# Designing a nanobody against a DUF2383 domain-containing protein

Target, a DUF2383 domain-containing protein: MKYSEKISNRLNNLLTRTYDAEKGYKLAQDKVDNPTVKKFLADKVQQRYNFGHELKKEIQTFGELPEKGGSIKGDLHRTWMNFTTTFTSDDTERILEEVERGEKASLEEYNEIINDDDMALAPSTENMLKKHRNEIKEALNNAKTYEEAVS

Starting nanobody, numbered sequentially along its chain: QVQLVESGGGLVQAGGSLRLSCAASERTSSIAAMGWFRQAPGKEREFVAAIELRVGITDYADSVKGRFTISRDNNKNTISLQMNSLKPEDTAVYYCAAFDFLLFAIGEYAFKHWGQGTQVTVSS

In silico complex, binder last:
């Protein structure tokens, strides 16, 4: 497999997760009434939108096709939509706990690529991934702080 | 790490009933939902039923609706699947699964916790 295909496959996995996270932050934002937490969530919607654009551009520089959507398959879509109705405005702490778990998983996925000794990253790719990772770390720390404040 | 342990599988004649149980080894406060999937030999794993653990909203695959009932215990650490009017087509390994996320459901990460499976065989 060519290097361009190998790195683009990994970037497309991140892109798919980025689309999922953007949708998750949008749903979370809609469920939260606390204005400080709501603004934090809205900022993360924009952040994930921006990550998606940067990932798409990087994939395209390798001559590869970016993924167009997230990972939720149609047969489970109805189930997840029904289950999200269980969140109310009283669930801000529970929502922030989900954010923490999700951001931790994202961080691990980014680190798996960044720290892979068998993958020589071009400087542009490495810089983008490290920038995303640093912003994800900050989001995780902020989510922990807001969770403590509302608990 | 959450560990899931299924029980209750076995052999039953068509038209019979079985009740499957699945226990989570840890607090379910970090688990948003639990459910059942099944896989017959040579087929893809398919969704059967799921329950959201805080409120108890359920969903079912169309192929089992009206025949299967998913429920949770009061502690929300055990779910059950009552399977009535069983058909040979229900023969499969049944897996319990737990989902960490409702809002941030991210493909295969939503299904991080799987049991080892329990065989259900429905004879004609």
């Amino acid at each position: 497999m060519k290097y361009s295909e190998k790195i683009s496959n990994r970037l497309n996995n991140l892109l798919t997760r980025t689309y999922d996270a953007e949708k998750g932050y949008k749903l979370a934002q809609d469920k939260v009434d606390n204005p400080t937490v709501k603004k934090f969530l809205a900022d993360k919607v924009q952040q994930r939108y921006n990550f998606g654009h940067e990932l798409k551009k990087e994939i395209q520089t390798f001559g590869e096709l970016p993924e167009k959507g997230g990972s939720i398959k149609g047969d489970l879509h109805r189930t997840w939509m029904n289950f999200t109705t269980t969140f109310t405005s009283d669930d801000t702490e529970r929502i922030l706990e989900e954010v923490e778990r999700g951001e931790k998983a994202s961080l691990e996925e980014y680190n798996e690529i960044i720290n892979d000794d068998d993958m020589a990253l071009a400087p542009s790719t490495e810089n983008m991934l490290k920038k995303h990772r640093n912003e994800i770390k900050e989001a995780l720390n902020n989510a922990k702080t807001y969770e403590e404040a509302v608990s | 790490q959450v560990q899931l342990v299924e029980s209750g599988g076995g052999l039953v004649q068509a038209g019979g009933s079985l009740r499957l149980s699945c226990a989570a080894s840890e607090r379910t406060s970090s688990i948003a939902a639990m459910g059942w999937f099944r896989q017959a030999p040579g087929k893809e794993r398919e969704f059967v039923a799921a329950i959201e653990l805080r409120v108890g909203i359920t969903d079912y695959a169309d192929s089992v609706k009206g025949r299967f009932t998913i429920s949770r215990d009061n502690n929300k650490n055990t779910i059950s699947l009552q399977m009535n009017s069983l058909k040979p087509e229900d023969t499969a390994v049944y897996y319990c699964a737990a989902f960490d996320f409702l809002l941030f459901a991210i493909g295969e990460y939503a299904f991080k916790h799987w049991g080892q499976g329990t065989q259900v065989t429905v004879s004609s």

Every structure and binding effect here is computed rather than measured.

## CDR2 and the CDR3 loop

What happens with E to Y at position 52 and F to L at position 101? Binder E52 rests on target F83 and T86 and forms a salt bridge with R94, while binder F101 lies against target R101 and G102.

Prediction: The modelled interaction gets much weaker. No reliable binding arrangement emerges, so there are no new contacts to read. Losing the charge pair with target R94 is a plausible cause, though either mutation could contribute.

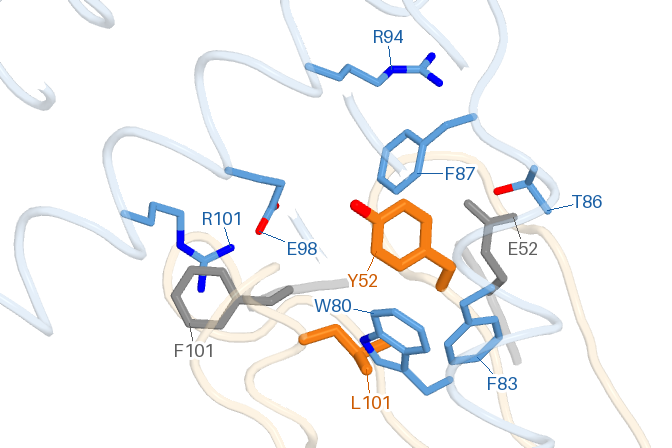
E to Y at position 52 and F to L at position 101, old side chains in gray and new in orange, with target residues including F83, R94 and R101 in blue. Only one of the repeated predictions is pictured each time, with dashes for its possible hydrogen bonds; the text goes by what most predictions agree on, which may be fewer bonds.

What if F to L at position 101 is paired instead with I to T at position 106, where the isoleucine touches target D20?

Prediction: The pair is predicted to be harmless, and the starting design remains the current lead. Binder L101 meets target E98 and R101, while binder T106 only grazes target D20, S71 and I72. Tolerance of the leucine here points to position 52 as the previous variant's problem.

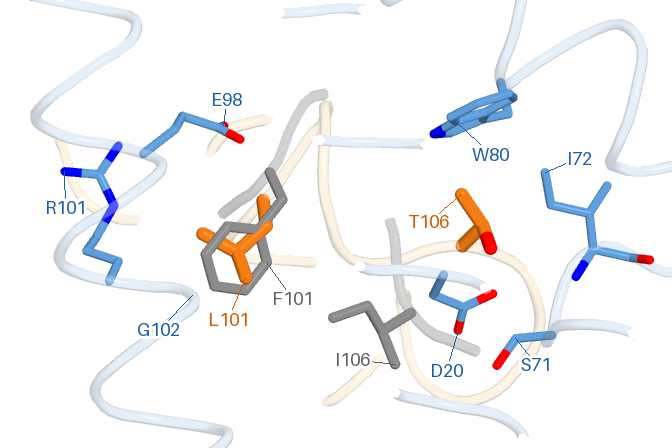
I to T at position 106 and F to L at position 101, with target D20, S71, E98 and R101.

How does the binder respond to R to S at position 54 and F to W at position 104? Binder R54 pairs with target D91, hydrogen-bonds to the T86 backbone and lies against the like-charged R94. Binder F104 nestles among target A21, G24, Y25, E98 and V99.

Prediction: This variant underperforms in silico. Binder S54 scarcely reaches target R94, and the tryptophan keeps target A21 and Y25 but shifts toward G102 and E103. The cost may come from the lost polar contacts, the larger ring or both.

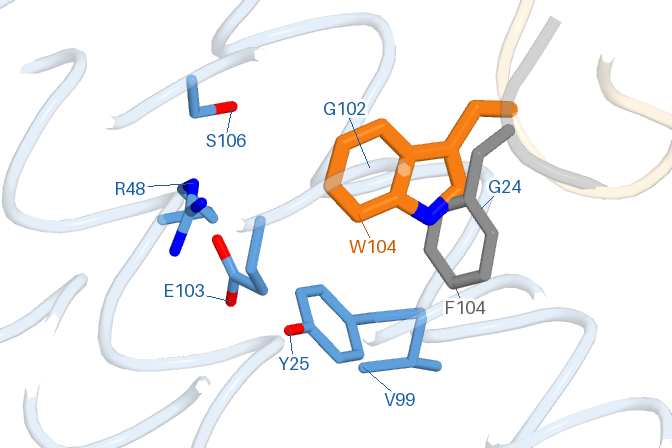
F to W at position 104, with target G24, Y25, G102 and E103.

What follows from S to R at position 30 and E to S at position 52? Binder S30, in CDR1, brushes target R101, and binder E52 supplies the salt bridge to target R94.

Prediction: The combination is predicted to be very harmful, and the binder cannot be placed with confidence. Both a large and a small replacement for E52 have now fared badly, suggesting that its charge matters. An arginine near target R101 might also add repulsion.

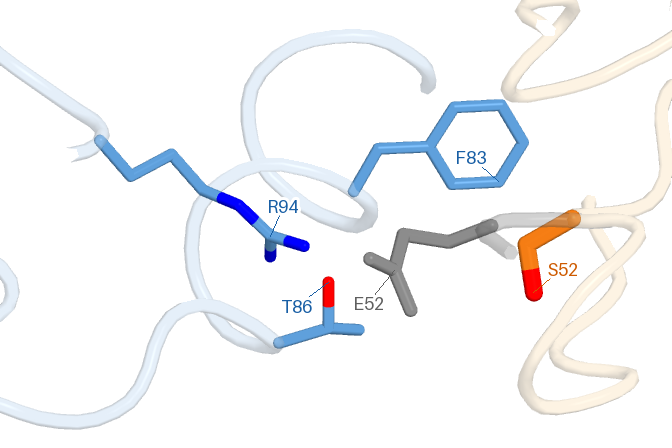
E to S at position 52, with target F83, T86 and R94.

What about I to Y at position 106 and K to F at position 112? Binder I106 contacts target D20, while binder K112 hardly meets target A105.

Prediction: The modelled interaction is essentially unchanged, and neither mutation is kept. The tyrosine spans target R17 and D20, whereas the phenylalanine finds no lasting partner. The added contact brings no evident benefit.

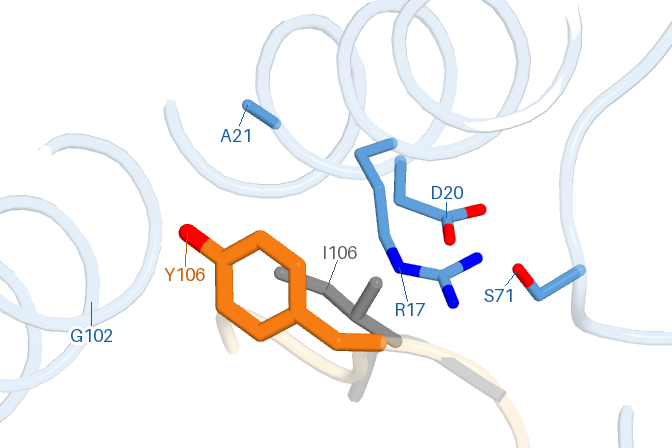
I to Y at position 106, with target R17, D20 and A21.

How do F to H at position 101 and A to G at position 105 fare? Binder F101 covers target R101 and G102, and binder A105 skims target W80.

Prediction: The variant outperforms the start in silico and becomes the current lead. The histidine keeps the same partners, and the glycine lightly touches target I72 and W80. Nearby, binder L103 takes over target G24 from binder F104, which gains target E103, and binder I106 trades target D20 for T79. Glycine may let the loop settle differently, or a more polar ring may suit the charged surroundings; their effects cannot be separated.

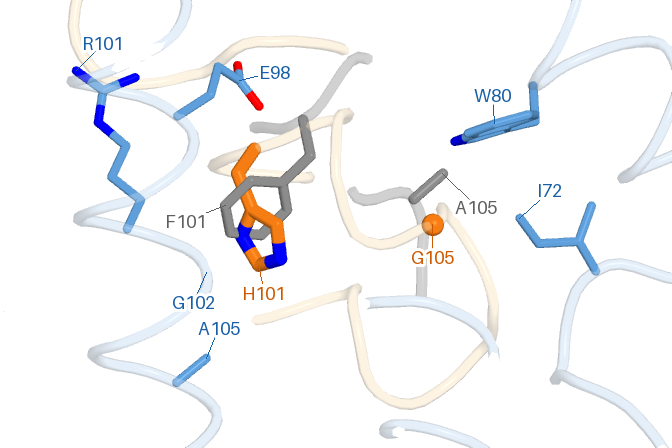
F to H at position 101 and A to G at position 105, with target I72, W80, R101 and G102.

## The helical face around target F83

What is the effect of E to G at position 52 and I to T at position 106? Binder E52 still contacts target F83, T86 and R94, while binder I106 now sits against target L76, T79 and W80.

Prediction: The modelled interaction becomes far weaker. Glycine loses the salt bridge and only brushes target F83, threonine makes glancing contact with target I72 and L76, and binder L103 loses its backbone hydrogen bond to target E98. Removing E52 is again the likely cause, although I106 may matter more in its new setting.

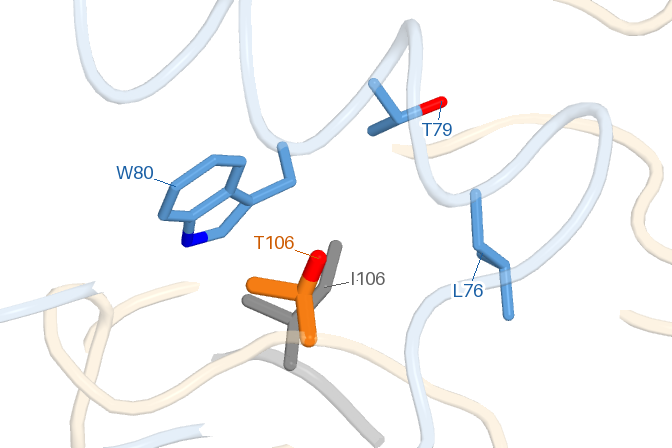
I to T at position 106, with target L76, T79 and W80.

Where do I to L at position 57 and Y to V at position 109 leave the design? Binder I57 leans on target F83, and binder Y109 on target R17 and S71.

Prediction: The variant roughly matches the current lead in silico and is not adopted. Leucine reaches target F83 and T86, and valine retains target R17. Some packing disappears elsewhere, yet both positions seem to allow another side-chain shape.

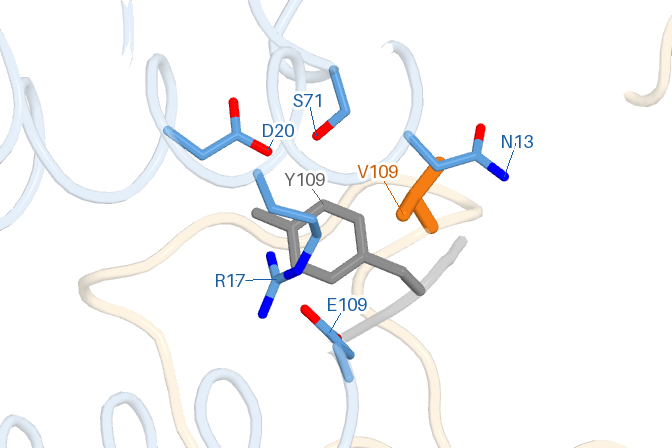
Y to V at position 109, with target R17, D20 and S71.

What if I to L at position 57 comes with D to W at position 59? Binder I57 touches target F83, while binder D59 forms a salt bridge with target R78 and hydrogen-bonds to T79.

Prediction: This pair is predicted to be harmful. Tryptophan spreads over target T79, N82 and F83 and still bonds to the T79 backbone, but cannot form the salt bridge. Leucine shifts to target T86, and binder E52 loses its bridge to target R94. Since the leucine is tolerated in the previous variant, replacing the aspartate is the likelier problem.

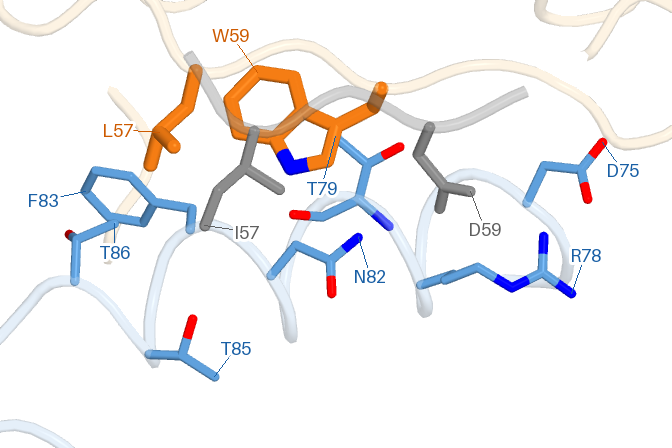
D to W at position 59 and I to L at position 57, with target R78, T79, F83 and T86.

## CDR1 and its neighboring loops

What comes of S to T at position 29 and D to S at position 100? Binder S29 just reaches target R101, to which binder D100 hydrogen-bonds through its backbone.

Prediction: The modelled interaction holds about steady, and the current lead stays. Threonine has no consistent target contact, and serine only grazes target R101. That backbone bond appears dispensable here.

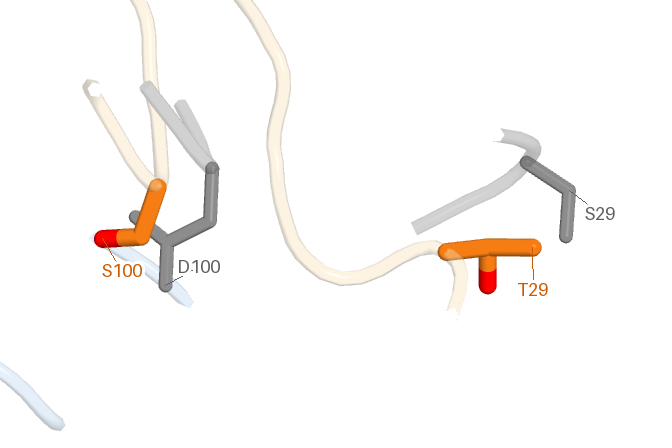
D to S at position 100 and S to T at position 29, with no target residue near enough to draw.

How about A to I at position 33 and G to P at position 107? Binder A33 contacts target F83, and binder G107 lies at the edge of target S71.

Prediction: The modelled interaction gets stronger, and both mutations join the current lead. Isoleucine stays on target F83, and proline meets target R17. Binder H101 gains a hydrogen bond to target R17, while binder D59 and L102 add packing on target F83 and T84, respectively. A larger hydrophobic side chain may cover the target's ring better, and proline may steady CDR3.

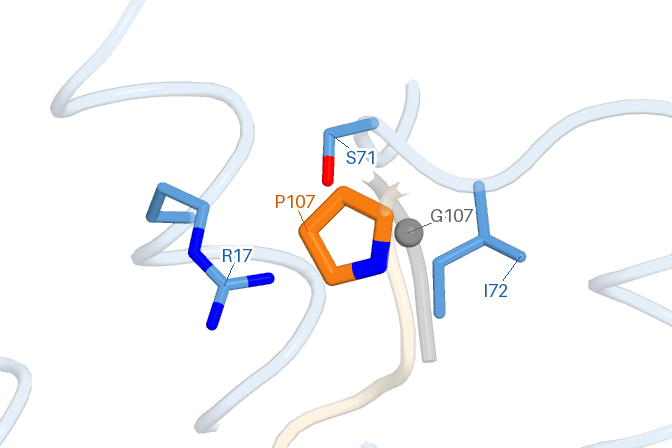
G to P at position 107, with target R17, S71 and I72.

What do I to E at position 51 and F to L at position 99 do? Binder I51 has only faint contact with target F83, and binder F99 has no stable target partner.

Prediction: This variant outperforms the current lead by a wide margin in silico and replaces it. Neither new residue engages the target more closely. Binder L103 even loses its backbone bond to target E98, and binder P107 leaves target R17. The contacts do not explain the gain; a change in how the nanobody supports its loops is one possibility.

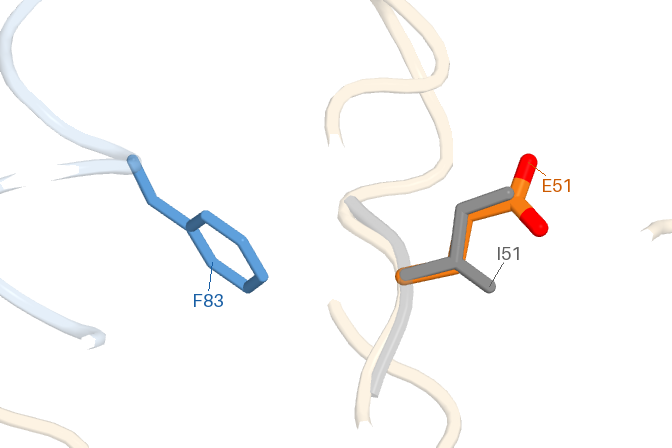
I to E at position 51, with target F83.

## CDR3 and the base of CDR2

What results from H to G at position 101 and P to G at position 107? Binder H101 hydrogen-bonds to target R17 and lies on R101 and G102, while binder P107 now rests on target S71.

Prediction: Together they are predicted to be strongly harmful. Binder G101 barely reaches target E98, and binder G107 only skims target S71, I72 and L76. Binder S29 and S30 also lose backbone bonds to target R101. The glycines probably both remove packing and loosen the loop.

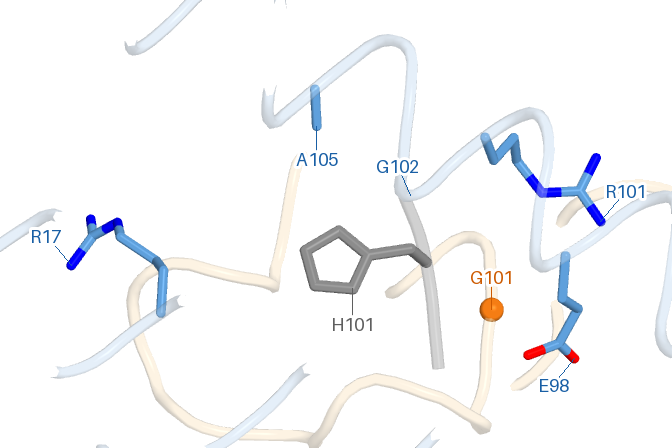
H to G at position 101, with target R17, E98, R101 and G102.

How does the design take E to I at position 51 and G to I at position 105? Binder E51 and G105 make only light contact with target F83 and W80, respectively.

Prediction: The modelled interaction weakens sharply. Binder I51 remains marginal to target F83, while binder I105 presses against target D20, K23, I72 and W80, and binder I106 loses target L76. Bulk at position 105 may distort the loop, or the reversal at position 51 may undo the earlier gain. New contacts alone do not ensure a better prediction.

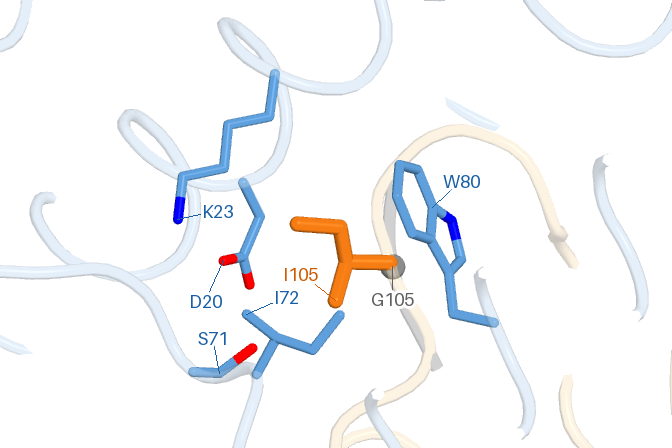
G to I at position 105, with target D20, K23, I72 and W80.

What happens when D to E at position 100 accompanies P to G at position 107? The backbone of binder D100 bonds to target R101, and binder P107 touches target S71.

Prediction: In silico, the variant underperforms. Glutamate keeps the backbone bond but sits near the binder's own E108, and glycine only brushes target S71, I72 and L76. Charge repulsion may contribute, although both variants that remove the proline do worse, consistent with a role for loop stiffness.

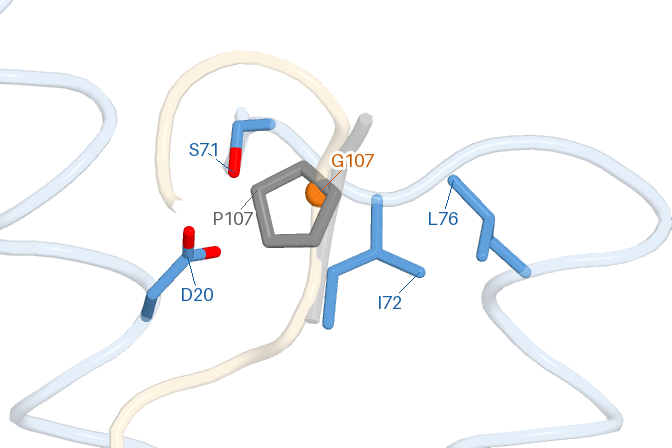
P to G at position 107, with target S71, I72 and L76.

What is the outcome of A to I at position 50 and F to I at position 104? Binder A50 sits against target F83, and binder F104 among target A21, Y25, G102 and E103.

Prediction: The modelled interaction gets weaker, so the current lead stands. Binder I50 adds target T79, while binder I104 gains packing and a backbone bond with target R17 but loses E103. The salt bridge from binder E52 to target R94 also disappears. Crowding at position 50 or loss of the aromatic ring could be responsible.

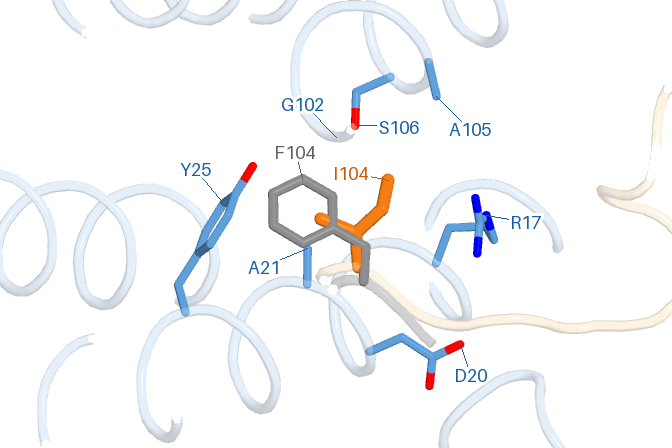
F to I at position 104, with target R17, A21, Y25 and G102.

## What this target wants from a binder

The best design in silico, far ahead of the start, carries I33, E51, L99, H101, G105 and P107.

Its sequence: QVQLVESGGGLVQAGGSLRLSCAASERTSSIAIMGWFRQAPGKEREFVAAEELRVGITDYADSVKGRFTISRDNNKNTISLQMNSLKPEDTAVYYCAALDHLLFGIPEYAFKHWGQGTQVTVSS

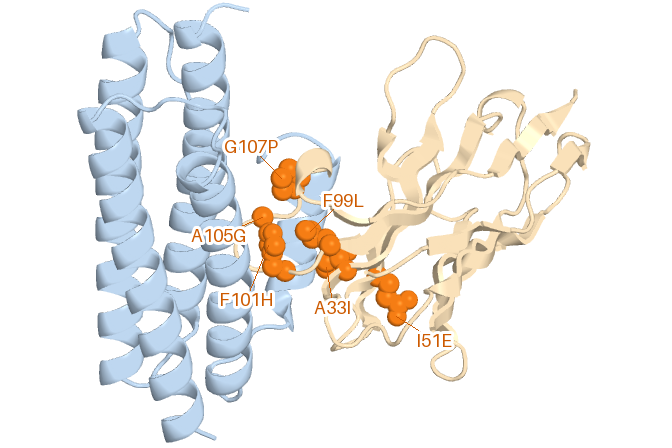
The whole final complex, with the target in pale blue, the binder in pale orange and side chains that differ from the start as orange spheres.

The predictions favor a hydrophobic patch over target F83, supplied by binder I33, A50 and I57, with acidic side chains on its flanks. Binder E52, paired with target R94, has the strongest support, since every variant replacing it does far worse. Binder D59 and D62 complement target R78.

In CDR3, they favor nonpolar packing: binder F104 against target A21 and Y25, and binder I106 against target L76, T79 and W80. Binder L102 and L103 add packing around target F87 and backbone hydrogen bonds, though neither is varied. The preferred loop has histidine at 101, glycine at 105 and proline at 107. Binder E51 and L99 are favored as a pair despite little direct contact, while positions 29, 57, 109 and 112 tolerate some change.

The predictions argue against removing the acids at binder positions 52 and 59, adding bulk at 50 or 105, replacing F104, restoring isoleucine at 51, or putting glycine at 101 or 107. Because the mutations come in pairs, each single-position preference remains an inference.